The target was a JAB domain-containing protein: MEVFLILKFEKDIILFLPNSILKQMEDCVESAYPNEACGLAFGKREQINNPKEKNDFLYYFNIERFNCIDSDKKSPIAFLIENVEKLNQIYHEAHQKFNMKLVSIFHSHPSGNYPSGVDRENMERLQNSGLKLFQFIIWTIMDAENKDVKGFIFLNNEINQVEVKIKNSK

The starting binder was a nanobody of 115 residues: QVQLQESGGGLVQPGGSLRLSCAASGSDSKPFAMGWYRQPPGKQREWVATIVGEEDIIYADSVKGRFAISRDNAKNTVYLQMNDLKPEDTAVYYCNAQLGGRQSWGQGTQVTVSS

Computed backbone of the complex, before any changes:
């Protein structure tokens, strides 16, 4: 029984992660190890009719681009969150050049892929920043040991797990 | 859980305007997605507009350019501004919220567009 790991699941959201992007995430993690890796994933959101229920929608978050953030910082996620104006600038550049939105903030743990207490604090800080563009991002966390990836969204002061589907890019 | 209360419906002439409001309350008063549906007389409920978060807005083709959805976080309220109303816009309008794989619906507000 996993009482300590029971999280709500947001079933209407699915994150699609191409194999090529997953490889870039793995490379980012290996380059940063033993430190945590950090990166930003960009793409598009789509409203899709739910084939199983009339007048119901699914929301696809499609990753199309990944930038590994090169950092000598111990906690690059905390640094990025503390510099929300820089994050906002990176978002606007991606939108202007590629017509893409920030879909996910990525980081790794040395082991495990569930949010830590520090991760929760960072999610709360970004939510409370007042920057609307960052209210609906997926936090992707990779376990640096086995490279497994999980996805989470912070809603109503709660962490919710979302489905991550790996899709073939070739 | 989220509780939804619509208001702002009424009788209006063709070409007129109305603004619908949907107040969200309860422990989950800030759902991932909120939207408007409508049920015309004798027809099935149909989707009108969705706002995901505060910025991602999608409209049904039949209302695009005439209706505007918006969200006020301070009031936990979603609005539907309806302009250039037509008789075919006559319906009961329902507010909808999606959170945690569940949908919540308001009671509905009647909009009647008649000469």
């Amino acid at each position: 029984m996993e009482v300590f790991l029971i999280l709500k699941f947001e079933k209407d959201i699915i994150l699609f992660l191409p194999n090529s992007i997953l490889k870039q995430m793995e490379d980012c993690v290996e380059s940063a190890y033993p430190n945590e890796a950090c990166g930003l994933a960009f793409g598009k959101r789509e409203q899709i009719n739910n084939p199983k229920e009339k007048n119901d929608f699914l929301y696809y978050f499609n990753i199309e681009r990944f930038n590994c953030i090169d950092s000598d910082k111990k906690s690059p996620i905390a640094f990025l969150i503390e510099n929300v104006e820089k994050l906002n600038q990176i978002y606007h550049e991606a939108h202007q050049k590629f017509n893409m939105k920030l879909v996910s903030i990525f980081h790794s743990h040395p082991s495990g892929n569930y949010p830590s207490g520090v991760d929760r604090e960072n999610m709360e800080r970004l939510q409370n920043s007042g920057l609307k563009l960052f209210q609906f991002i997926i936090w992707t966390i990779m376990d640096a040991e086995n490279k497994d990836v999980k996805g989470f969204i912070f809603l109503n002061n709660e962490i919710n797990q979302v489905e991550v589907k790996i899709k073939n890019s070739k | 859980q989220v509780q939804l209360q619509e208001s702002g419906g009424g009788l209006v002439q063709p070409g007129g305007s109305l603004r619908l409001s949907c107040a969200a309350s309860g422990s989950d008063s800030k759902p991932f997605a909120m939207g408007w549906y409508r049920q015309p007389p004798g027809k099935q409920r149909e989707w009108v507009a969705t706002i995901v978060g505060e910025e991602d807005i999608i409209y049904a083709d039949s209302v695009k350019g005439r209706f505007a959805i918006s969200r006020d976080n301070a009031k936990n309220t979603v609005y539907l501004q309806m302009n250039d109303l037509k008789p075919e816009d006559t319906a009961v309008y329902y507010c909808n919220a999606q959170l945690g794989g569940r949908q919540s619906w308001g009671q509905g507000t009647q909009v009647t567009v008649s000469s």

The site combined target strands bearing Ile13, Arg45, Gln47, Phe57, Tyr59 and Phe61 with loops bearing Glu10, Asp12, Asp56, Lys132, Phe136 and Asn156. Residues are numbered sequentially along each chain, not by an antibody scheme. All structures and binding effects were computed, not measured. Each mutant was built on and compared with the baseline, the best design up to that point.

## Mutant 1

Phe32Trp/Ala33Val was predicted to render the binder less potent. In CDR1, Phe32 had nestled among target Ile13, Tyr59, Phe61, Phe136 and Ile153, with Ala33 also against Tyr59. The mutant could not be placed reliably. This hydrophobic patch may have lacked room for extra bulk, though neither edit could be blamed alone.

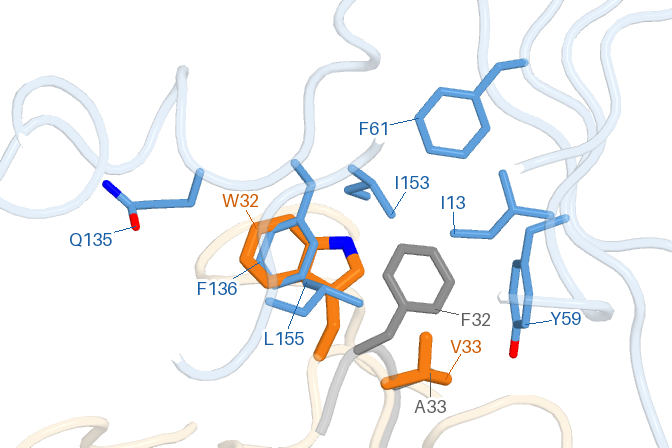
Phe32Trp/Ala33Val near target Ile13, Tyr59, Phe61 and Phe136, with old side chains gray, new ones orange and target residues blue. Here and below, any dashes link polar atoms that lie close in one sampled model; the description keeps to bonds found in a majority of the models.

## Mutant 2

Relative to the baseline, Ala33His made the modelled interaction weaker. The alanine methyl had rested on target Tyr59, whereas histidine gave no dependable structure. A larger, polar ring probably fitted this close contact poorly.

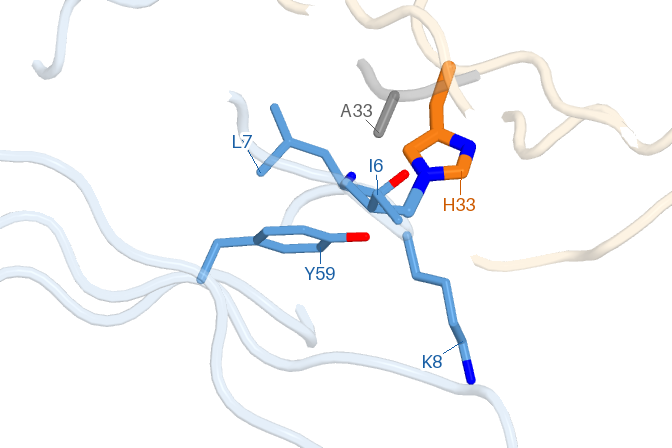
Ala33His near target Ile6, Leu7, Lys8 and Tyr59.

## Mutant 3

Gln98Glu/Gly101Leu was evaluated, and the binding prediction was unfavorable. In CDR3, Gln98 had hydrogen-bonded to target Asp12, Asp56, Tyr59 and the Phe57 backbone, while Gly101 skimmed target residues 10 to 12. The new arrangement was uncertain, but glutamate could have repelled the aspartates, or leucine crowded the loop.

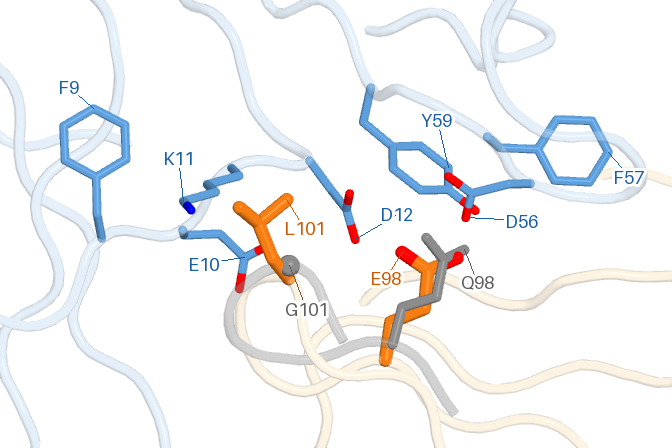
Gln98Glu/Gly101Leu near target Glu10, Asp12, Asp56 and Tyr59.

## Mutant 4

Should the binder carry Gly53Ala/Glu54Tyr, its affinity was expected to fall. In CDR2, Gly53 had grazed target Phe136, and Glu54 had formed a salt bridge with target Lys132. No trustworthy complex emerged. Losing the charge pair was a plausible cause, although alanine might also have strained the loop.

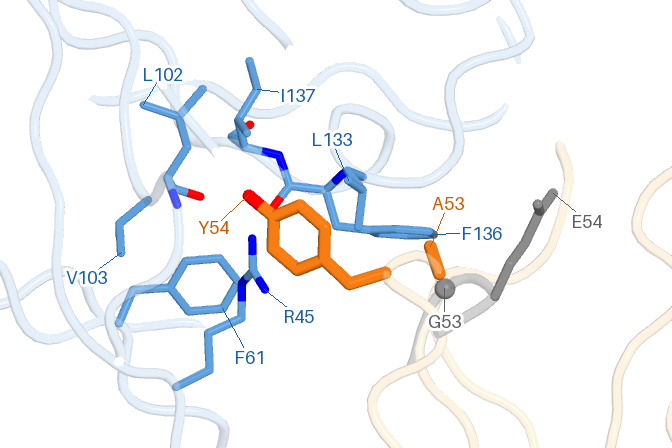
Gly53Ala/Glu54Tyr near target Arg45, Phe61 and Phe136.

## Mutant 5

Following Ser27Leu, the binder was predicted to bind less tightly. This CDR1 serine had only brushed target Asn156, and the mutant's placement was unresolved, so the contacts did not explain the loss.

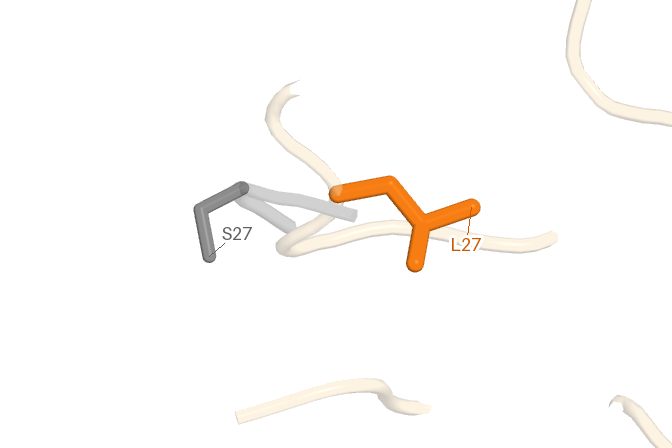
Ser27Leu, with no target residue near enough to draw.

## Mutant 6

Computation placed Asp28Leu/Gly100Pro below the baseline. Binder Asp28 had scarcely reached target Asn156, but the Gly100 backbone had hydrogen-bonded to target Glu10. Proline restricts the backbone and lacks an amide hydrogen, so it may have disturbed CDR3, although there was no reliable structure to confirm this.

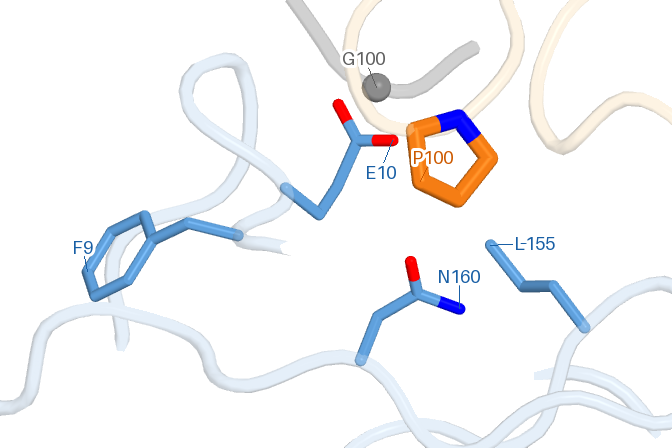
Gly100Pro near target Phe9, Glu10, Leu155 and Asn160.

## Mutant 7

Gln98Tyr rendered the binder less potent in the prediction. No well-defined arrangement replaced the glutamine's hydrogen bonds to target Asp12, Asp56, Phe57 and Tyr59. Together with mutant 3, this suggested that the site suited a compact, neutral amide able both to donate and to accept hydrogen bonds.

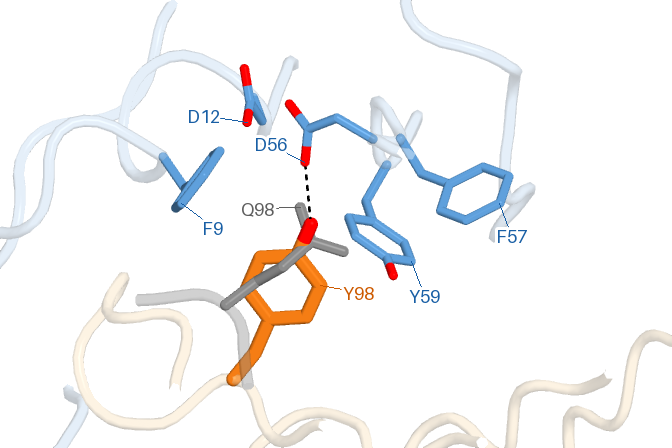
Gln98Tyr near target Asp12, Asp56, Phe57 and Tyr59.

## Mutant 8

Relative to the baseline, Gly35Leu/Val52Leu made the predicted interaction far stronger. Gly35 in CDR1 had made no lasting contact, whereas leucine reached target Phe57. In CDR2, Leu52 kept the valine's contact with target Tyr59 and added Phe136. Both leucines plausibly buried more aromatic surface, though their contributions were not separated. The pair was carried forward.

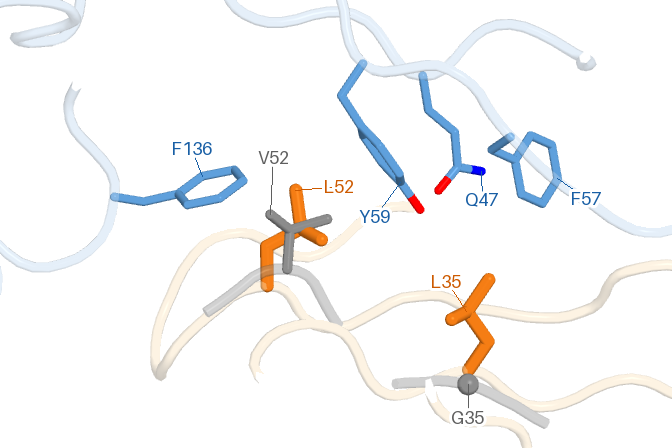
Gly35Leu/Val52Leu near target Gln47, Phe57, Tyr59 and Phe136.

## Mutant 9

Glu54Ile was evaluated, and its computed effect on binding was strongly unfavorable. Isoleucine could not keep the salt bridge to target Lys132, and the complex became poorly defined. This single edit suggested that the lysine favored an acidic, or at least polar, neighbor.

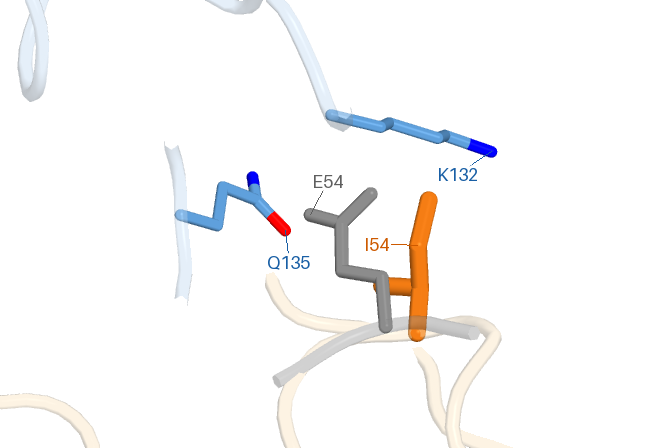
Glu54Ile near target Lys132 and Gln135.

## Mutant 10

With Ile58Trp, the binder's affinity was expected to rise. This CDR2 isoleucine had lain against target Gln47, while tryptophan covered Arg45, Glu46, Gln47 and Tyr59, its broad ring apparently suiting the strand surface. Elsewhere, binder Phe32 and Thr50 gained packing against target Glu10 and Tyr59, respectively, and binder Glu55 lost its packing against target Lys132. Trp58 joined the baseline.

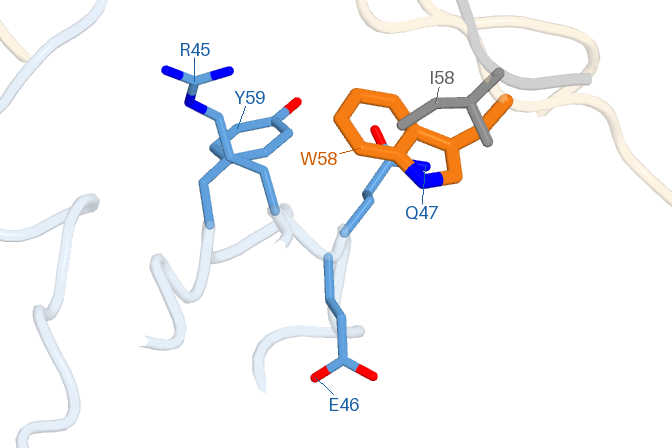
Ile58Trp near target Arg45, Glu46, Gln47 and Tyr59.

## Mutant 11

Following Leu52Ala/Gly100Ser, the binder was predicted to bind about as tightly as the baseline. Ala52 lost target Tyr59 and only grazed Phe136, while Ser100 turned a marginal contact with target Glu10 into backbone and side-chain hydrogen bonds. Binder Gln98 and Gly101 gained contacts with target Asp12, and binder Phe32 exchanged target Glu10 for Phe61. Polar gains may have offset lost packing. Neither edit was kept.

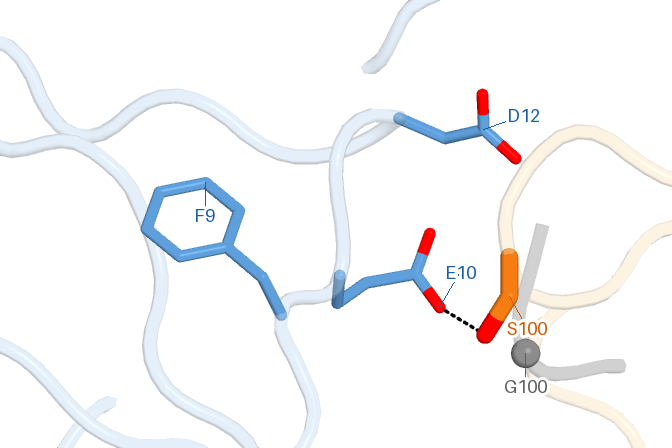
Gly100Ser near target Phe9, Glu10 and Asp12.

## Mutant 12

Computation placed Ser29Asn/Gly100Thr above the baseline. In CDR1, Asn29 settled against target Asn156, which serine had hardly reached. Thr100 replaced the glycine's faint contact with target Glu10 by packing against Lys8 and hydrogen-bonding to Asn160, roles suited to its methyl and hydroxyl groups. Either edit may have outweighed a lost hydrogen bond between binder Gln103 and target Asp56. Both were carried forward.

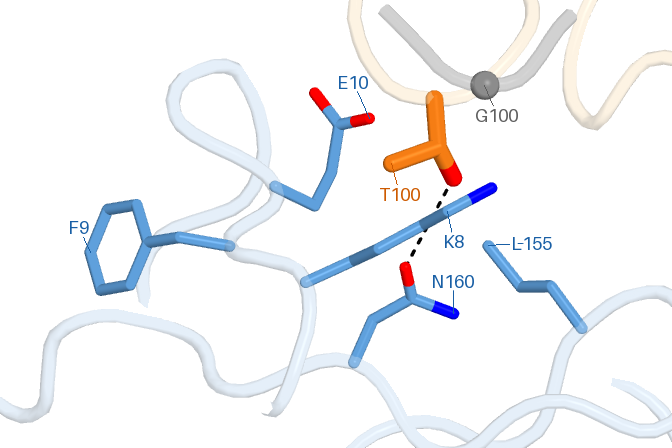
Gly100Thr near target Lys8, Glu10 and Asn160.

## Mutant 13

Phe32Asn/Glu54Gln was predicted to render the binder less potent. Asn32 kept target Phe136 and Leu155 and gained Phe9, but lost Glu10, Ile13 and Tyr59. Gln54 still lay against target Lys132 and added a backbone hydrogen bond to Gln135. Removing the aromatic ring, the negative charge or both could account for the decline.

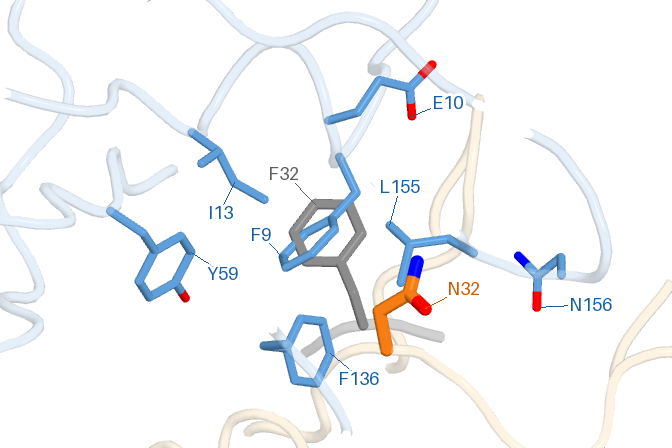
Phe32Asn near target Phe9, Ile13, Tyr59 and Phe136.

## Mutant 14

Relative to the baseline, Leu52Phe left the modelled interaction about as strong. The ring retained target Arg45 and Tyr59 and traded Phe136 for Ile13 and Phe61. The position apparently accepted a larger hydrophobic group without profiting from it, and leucine stayed.

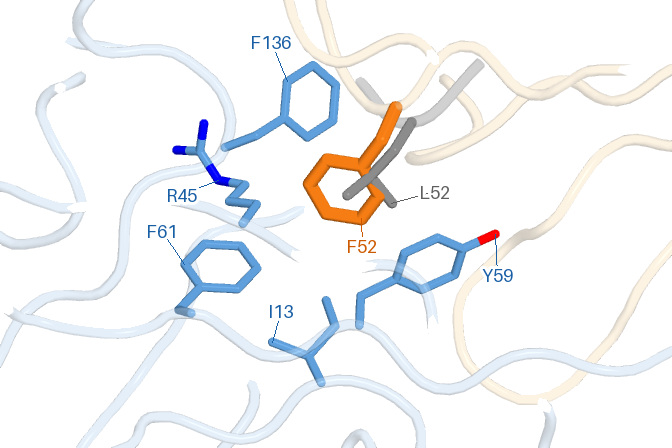
Leu52Phe near target Ile13, Arg45, Tyr59, Phe61 and Phe136.

## Mutant 15

Trp58Tyr/Thr100Asn was evaluated, and the binding prediction was unfavorable. Tyr58 kept target Glu46 and Gln47 and hydrogen-bonded to the Arg45 backbone, but no longer packed against Arg45 or Tyr59. Asn100 gave up target Lys8 and Asn160 for a backbone hydrogen bond to Glu10. Binder Gln103 also gained hydrogen bonds to target Asn55 and Asp56, yet the new bonds seemingly did not repay the lost packing.

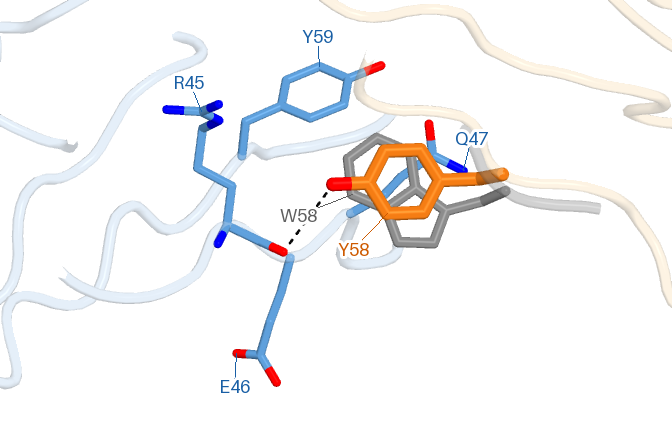
Trp58Tyr near target Arg45, Glu46, Gln47 and Tyr59.

## Mutant 16

Should the binder carry Phe32Lys, its affinity was expected to fall sharply. Like asparagine, lysine contacted target Phe9, Phe136 and Leu155 but lost Glu10, Ile13 and Tyr59. The binder also shifted, and its Leu52 parted from target Tyr59. A charge was probably costly to bury in this largely hydrophobic patch.

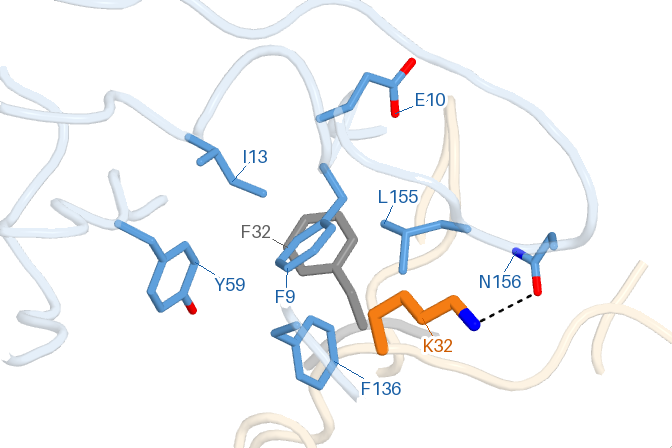
Phe32Lys near target Phe9, Ile13, Tyr59 and Phe136.

## Mutant 17

Following Leu35Ile, the binder was predicted to bind about as tightly as the baseline. Both isomers rested on target Phe57, suggesting that branching mattered little here. Leucine was retained.

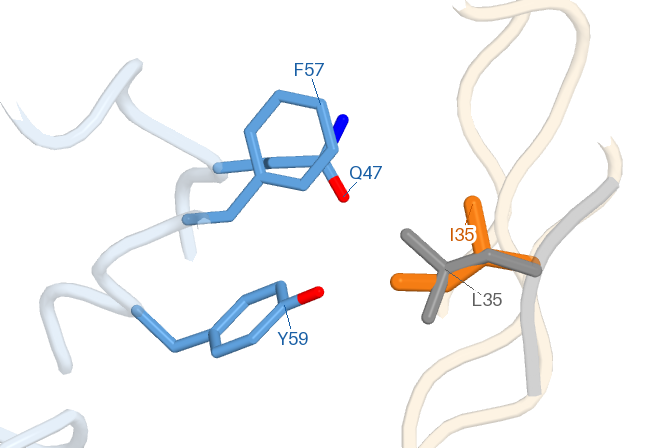
Leu35Ile near target Gln47, Phe57 and Tyr59.

## The resulting design

The best design carried Ser29Asn/Gly35Leu/Val52Leu/Ile58Trp/Gly100Thr, had a confidently modelled interface and was predicted to bind far better than the start: QVQLQESGGGLVQPGGSLRLSCAASGSDNKPFAMLWYRQPPGKQREWVATILGEEDIWYADSVKGRFAISRDNAKNTVYLQMNDLKPEDTAVYYCNAQLTGRQSWGQGTQVTVSS

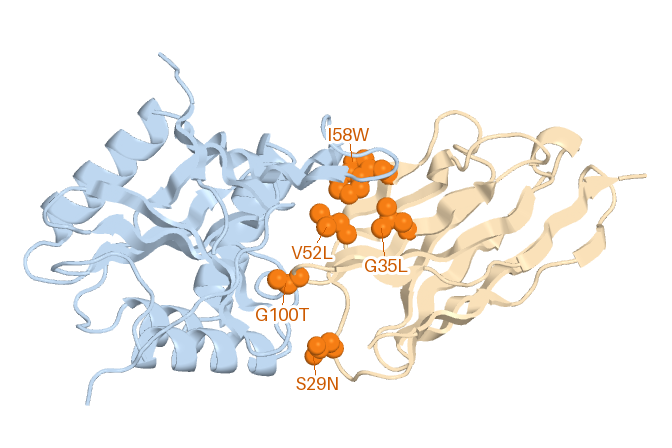
The final complex, with the target pale blue, the binder pale orange and side chains that differ from the start as orange spheres.

The predictions favored hydrophobic coverage of target Ile13, Phe57, Tyr59 and Phe136. On the binder, this meant phenylalanine at 32, leucine or isoleucine at 35, leucine or phenylalanine at the more tolerant 52, and tryptophan at 58. Around that core they favored polar residues: Glu54 beside target Lys132 and, as a pair, Asn29 beside target Asn156 and Thr100 beside target Lys8 and Asn160. They also favored keeping binder Ala33 and Gln98, although neither was a main contact in the final model.

The predictions weighed most heavily against lysine at binder position 32 and isoleucine at 54. They also disfavored bulky rings at 33 and 98, leucine at 27, and the combined exchange of packing at 58 and 100 for extra hydrogen bonds.